# Side-chain choices in a minibinder for prolactin-inducible protein

This site on human prolactin-inducible protein poses a mixed chemical problem: its strands and loops present aromatic rings, charges of both signs and exposed backbone. A 94-residue helical minibinder must complement them, chiefly through its first two helices. All structures and binding effects here come from computation, not experiment.

Target sequence: QDNTRKIIIKNFDIPKSVRPNDEVTAVLAVQTELKECMVVKTYLISSIPLQGAFNYKYTACLCDDNPKTFYWDFYTNRTVQIAAVVDVIRELGICPDDAAVIPIKNNRFYTIEILKVE

Starting binder: NALLAGLSPEDRALVEEAVHEARHNLRRFFAEKGFSEENREEGRAILKNIFREAASSFGYSASEVSSPKLKRLKRLVKAVLRQDPVLRDFFASQ

Predicted starting complex, target first:
Amino acid sequence: QDNTRKIIIKNFDIPKSVRPNDEVTAVLAVQTELKECMVVKTYLISSIPLQGAFNYKYTACLCDDNPKTFYWDFYTNRTVQIAAVVDVIRELGICPDDAAVIPIKNNRFYTIEILKVE
Amino acid sequence: NALLAGLSPEDRALVEEAVHEARHNLRRFFAEKGFSEENREEGRAILKNIFREAASSFGYSASEVSSPKLKRLKRLVKAVLRQDPVLRDFFASQ
């Protein structure tokens, strides 16, 4: 029942600028501050529609001894604002023995970066 | 799984984690999108990145994922996934 953040977004790395045909890798590193595991859903949201694997939402088990890094490969012809989002969700079959907690509040975390296309 | 019999405990754990995450995420992906050449390409990108994620959890950098060792582990992940009756069509042309 404290104000401690449950998820730390350690970094969200994308290039500051790319050329239109460059492949971009977005990298999201997260860890939990809890001593428990939690099921996370990680995904990107863009200011303009993007195609392909950019849109995939990963589901994974995040535990305090096992920080995770998520990757998206994509390209775009236009400058775009991209948010990386981490939702803590309830889902069976993801964490070992379904040993995961769902905090009562503050279950969505995000950060925003801009990808410039020149 | 007999395909993993020769691995060290750490390598086996990496492959098993990658298989677990990939099975769940790819089954969901193809259930939602269906199988087409475009979706198979997207599925390959998803699998690549799930393997990168699993390898990162075991201390491997992104550049190390391209090493001969990690490429062998990724091939084992694919081999196990080919045994999955839902995902066989994803791997049919490989």

Each mutant is made from and compared with the reference, the best design so far. Target residues are labelled as such; all others are the binder's.

## His20Met/His24Met/Glu53Phe

What happens when three polar positions in helices 1 and 2 become hydrophobic?

Result: Predicted binding is reduced. In the reference, the histidines hydrogen-bond to the target's Glu91–Ile94 loop, and Glu53 pairs with target Lys68. Losing these polar interactions may matter, but the mutant cannot be placed reliably.

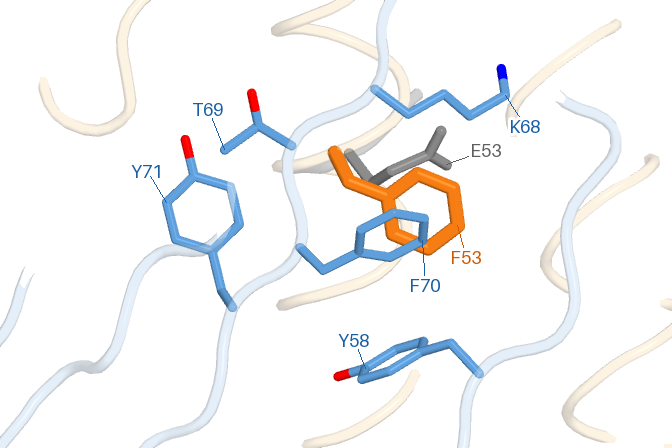
Glu53Phe, with the old side chain gray, the new orange, and target residues including Lys68 and Phe70 blue. Throughout, dashed lines are the polar contacts of just the one model drawn; only those that persist from model to model count as bonds in the text.

## Phe35Asp/Asn49Gly/Ser93Asp

How does glycine in helix 2 fare alongside two new aspartates?

Result: The mutant comes out behind in the prediction. Asn49 hydrogen-bonds to target Asp73 and the backbone of target Tyr71, whereas glycine only grazes the surface. Neither aspartate makes lasting contact, although indirect effects remain possible.

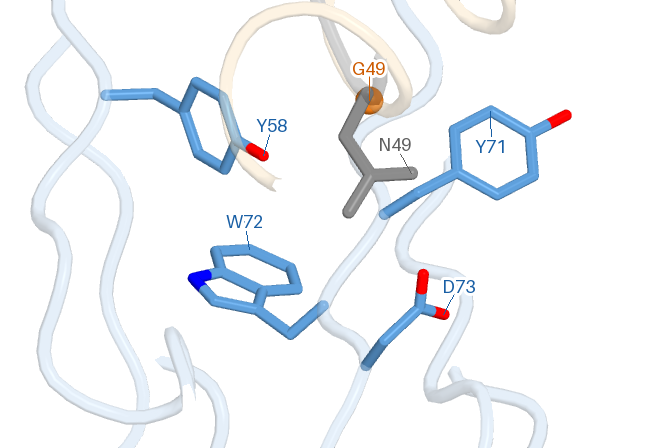
Asn49Gly beside target Tyr58, Tyr71 and Asp73.

## Asn49Gly/Ser56Asp/Lys71Arg

What does the same glycine do in different company?

Result: Predicted binding is essentially unchanged, and the reference stays. Asn49's bonds disappear again, but Asp56 on helix 2 gains a hydrogen bond to target Thr69, possibly compensating. Arg71 on helix 4 has no steady partner.

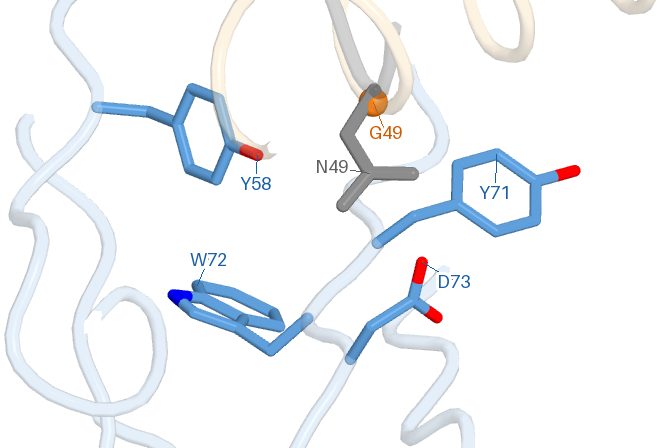
Asn49Gly with target Tyr71, Trp72 and Asp73.

## His24Lys/Phe29Tyr/Glu53Ala

Do lysine and tyrosine in helix 1, with alanine in helix 2, help or hurt?

Result: Predicted binding is probably weaker. Lys24 reaches the backbone of target Gly93 but gives up histidine's packing and its bond to target Glu91. Binder Ala53 touches target Tyr71 but cannot pair with target Lys68. Tyr29, like phenylalanine, rests against target Tyr56.

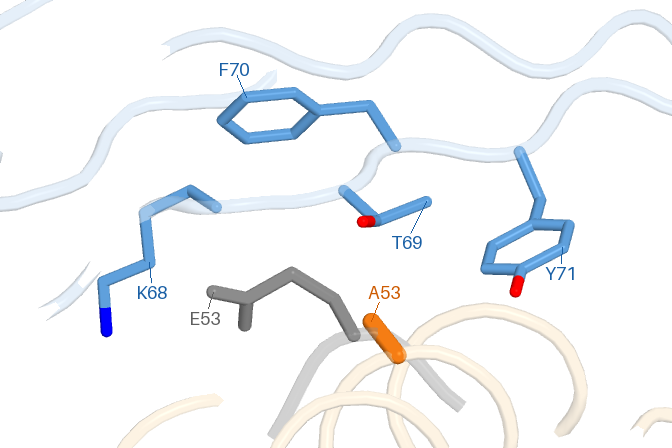
Glu53Ala near target Lys68, Phe70 and Tyr71.

## His24Tyr/Glu53Met/Pro85Glu

What about tyrosine at 24 and methionine at 53, plus a loop glutamate?

Result: Predicted binding is greatly improved, and this becomes the reference. Tyr24 keeps histidine's contacts, adds packing against target Glu91 and Gly93, and hydrogen-bonds to the backbone of target Leu92. Met53 forfeits a salt bridge but still lies along target Lys68, Thr69 and Phe70. Glu85 makes no lasting contact. Tyrosine's reach and methionine's flexible, nonpolar chain plausibly fit better, though neither is tested alone.

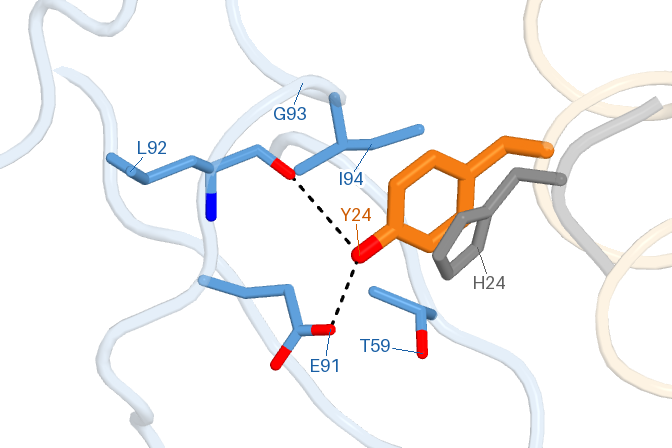
His24Tyr beside target Thr59, Glu91, Leu92 and Ile94.

## Asn25Phe

How does an aromatic ring compare with this helix 1 amide?

Result: Predicted binding is far weaker. Asn25 hydrogen-bonds to target Tyr56 and the backbone of target Thr59. Phenylalanine packs against both residues without those bonds, suggesting that bulk cannot substitute for polar pairing here.

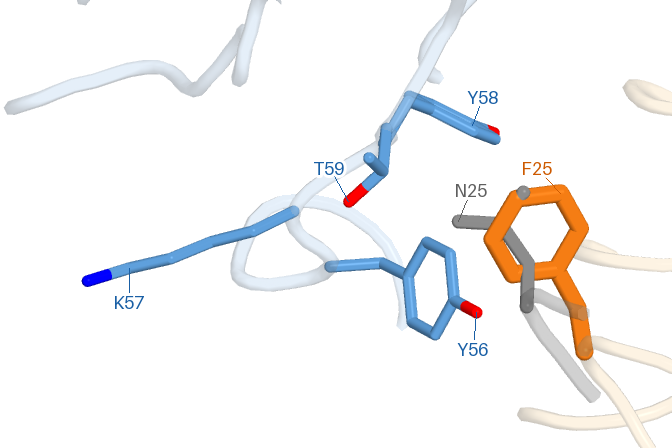
Asn25Phe beside target Tyr56 and Thr59.

## Pro9Glu/His20Pro/Tyr24His

What follows from relocating a helix 1 proline and restoring His24?

Result: The mutant falls far behind in the prediction. Pro20 loses histidine's hold on target Gly93 and Ile94 and may distort the helix. His24 retains only packing against target Ile94. Position 9 stays outside the interface.

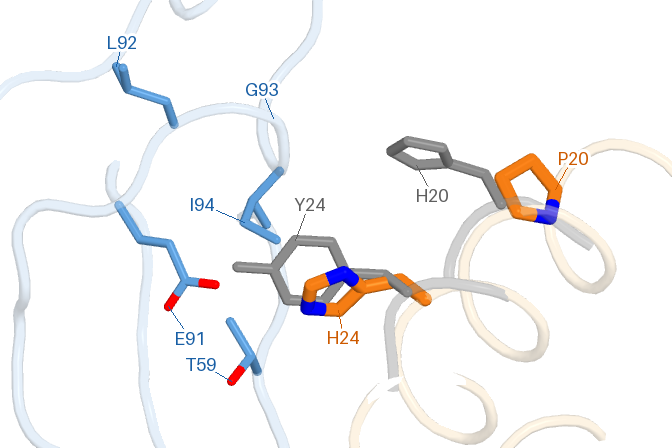
Tyr24His and His20Pro near target Glu91, Gly93 and Ile94.

## Glu42Leu/Asn49Glu/Arg52Val

How does helix 2 respond to rearranged charges and added hydrophobic groups?

Result: Predicted binding is sharply reduced, with no dependable model of the complex. In the reference, Glu42 lies against target Gly52 and Ala53, while Asn49 and Arg52 engage target Tyr71 and Asp73. Removing a positive charge and adding a negative one beside that aspartate could cause repulsion.

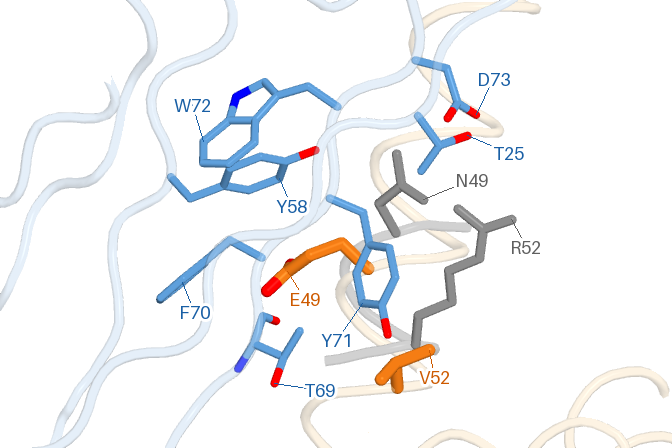
Asn49Glu and Arg52Val near target Tyr71 and Asp73.

## Ala45Thr

Does a somewhat larger side chain matter at this helix 2 position?

Result: Predicted binding is slightly stronger, and Thr45 joins the reference. Alanine only brushes target Ala53, whereas threonine packs against it, presumably filling a small gap.

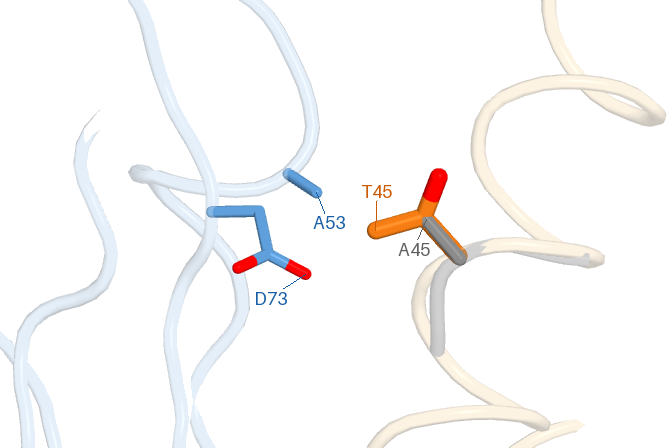
Ala45Thr with target Ala53 and Asp73.

## Glu21Tyr

What comes of exchanging a helix 1 acid for a ring?

Result: Predicted binding is about the same, so Glu21 stays. Tyrosine trades the salt bridge to target Lys68 for packing against target Ala60, Lys68 and Ile94 and a hydrogen bond to the backbone of target Cys61. Gains and losses appear to cancel.

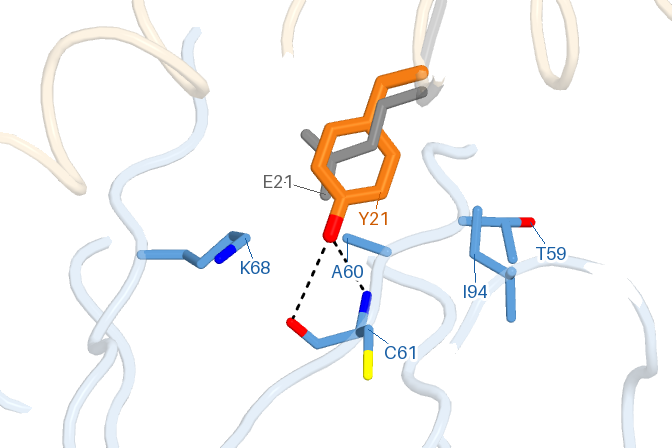
Glu21Tyr among target Ala60, Cys61, Lys68 and Ile94.

## Asn25Asp/Asn49Trp/Ser57Gln

What is the effect of an acid in helix 1 and extra bulk in helix 2?

Result: Together they are expected to hurt greatly. The original residues hydrogen-bond across the site: Asn25 to target Tyr56 and Thr59, Asn49 to target Tyr71 and Asp73, and Ser57 to target Asn66 and Lys68. Altered bonding or crowding could be responsible, but the mutant's placement is too uncertain to tell.

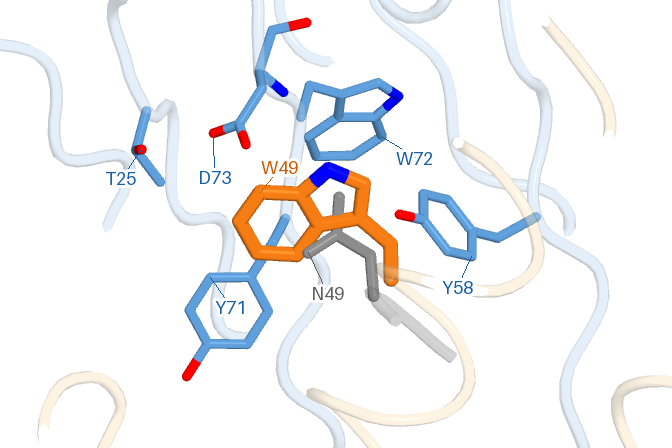
Asn49Trp near target Tyr58, Tyr71 and Asp73.

## Arg28Gln/Leu47Phe/Lys48Arg

How does removing a helix 1 charge combine with two conservative helix 2 replacements?

Result: The mutant comes out ahead in the prediction and becomes the reference. Arg28 pairs with target Glu91 but sits near the positive target Lys41. Neutral glutamine hydrogen-bonds to the same glutamate, plausibly relieving repulsion. Arg48 preserves the salt bridge to target Asp73, and Phe47 makes no steady contact. Their separate contributions are unresolved.

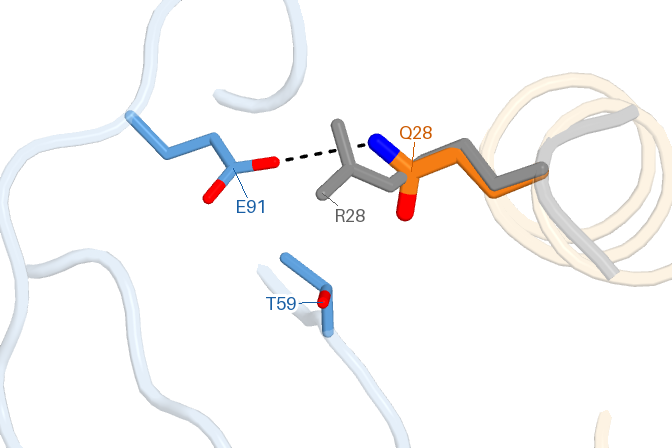
Arg28Gln beside target Thr59 and Glu91.

## Glu21Asp/Tyr24His/Met53Glu

What if the acid at 21 shortens while positions 24 and 53 revert?

Result: Predicted binding is much weaker. Asp21 scarcely reaches target Lys68, and His24 loses the bond to target Leu92 along with some loop packing. Glu53 regains its salt bridge but leaves target Ala60 and Phe70. The restored charge pair apparently cannot offset these losses.

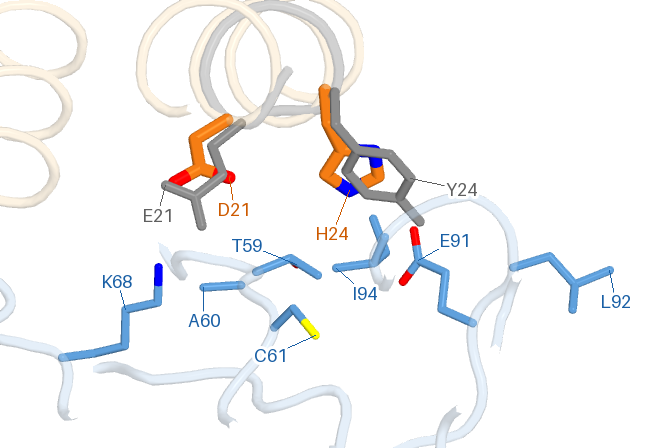
Tyr24His and Glu21Asp with target Lys68, Glu91 and Leu92.

## His20Ser/Phe29Ile/Glu42Met

How does the binder fare with two helix 1 rings replaced and methionine in helix 2?

Result: Predicted binding is greatly reduced. Ser20 loses histidine's bonds to the backbone of target Gly93 and Ile94. Ile29 still meets target Tyr56, and Met42 lies against target Ala53 and Tyr56, making position 20 a likely but unproven cause.

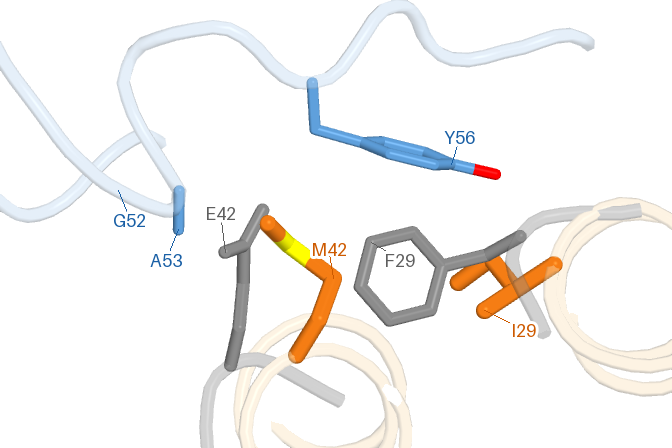
Glu42Met and Phe29Ile near target Gly52, Ala53 and Tyr56.

## His20Val/Glu21Lys/Gln28Tyr

What do a branched side chain, a charge reversal and a ring do along helix 1?

Result: The prediction puts this mutant far behind, without a trustworthy binding arrangement. Valine cannot reproduce His20's side-chain hydrogen bonds, Lys21 may repel target Lys68, and Tyr28 may disturb the contact with target Glu91.

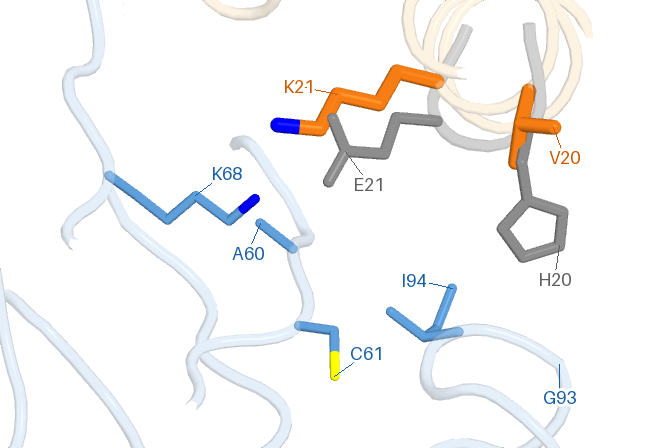
Glu21Lys and His20Val near target Lys68, Gly93 and Ile94.

## Arg48Tyr/Arg52Val/Ser56Leu

Does a more hydrophobic helix 2 help or hurt?

Result: It is expected to hurt severely. Both arginines pair with target Asp73 in the reference, and Ser56 bonds to the backbone of target Thr69. Losing that polar chemistry is a reasonable explanation, although the new contacts cannot be established.

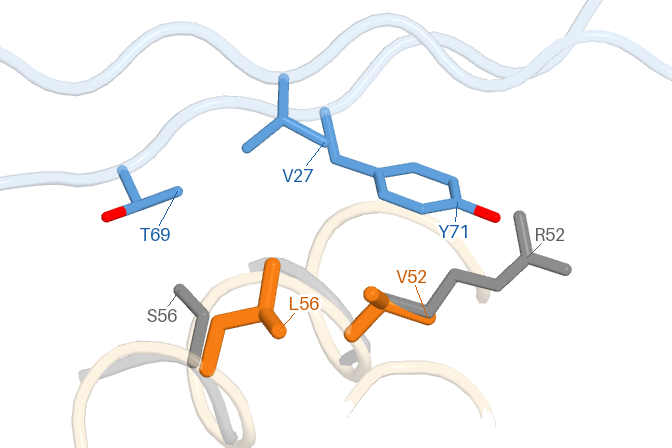
Ser56Leu and Arg52Val near target Thr69 and Tyr71, with the old binder superimposed on the new pose.

## What the target wants from a binder

The best design carries His24Tyr/Arg28Gln/Ala45Thr/Leu47Phe/Lys48Arg/Glu53Met/Pro85Glu, and its predicted binding is far stronger than the starting binder's.

Final sequence: NALLAGLSPEDRALVEEAVHEARYNLRQFFAEKGFSEENREEGRTIFRNIFRMAASSFGYSASEVSSPKLKRLKRLVKAVLRQDEVLRDFFASQ

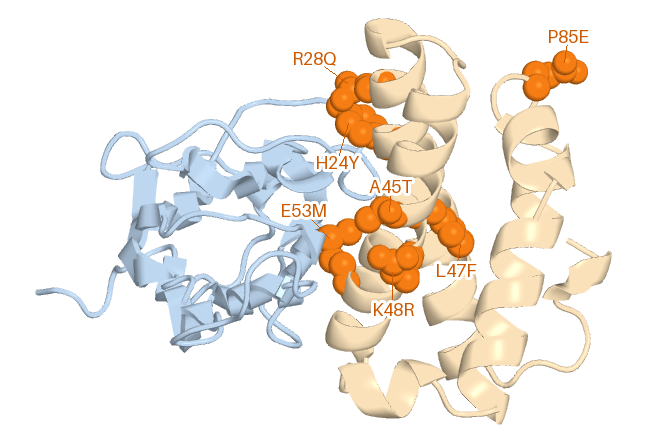
The final complex, with the target pale blue, the binder pale orange, and side chains differing from the start as orange spheres.

On helix 1, the predictions favor side chains that both pack and hydrogen-bond: His20 and Tyr24 at the target's Glu91–Ile94 loop, and Asn25 at target Tyr56 and Thr59. Neutral Gln28 appears to suit its mixed-charge surroundings, while position 21 accepts glutamate or tyrosine.

On helix 2, they favor Asn49 and positive residues at 48 and 52 around target Asp73, flexible nonpolar Met53 against target Phe70, and small polar residues at 56 and 57. Thr45 adds a slight benefit.

They disfavor replacing hydrogen-bonding side chains with hydrophobic ones at 20 and 25, removing the positive partners of target Asp73, and placing like charges beside target Lys68 or Asp73. Only positions 21, 25 and 45 are tested singly; the other preferences are inferred from combined replacements.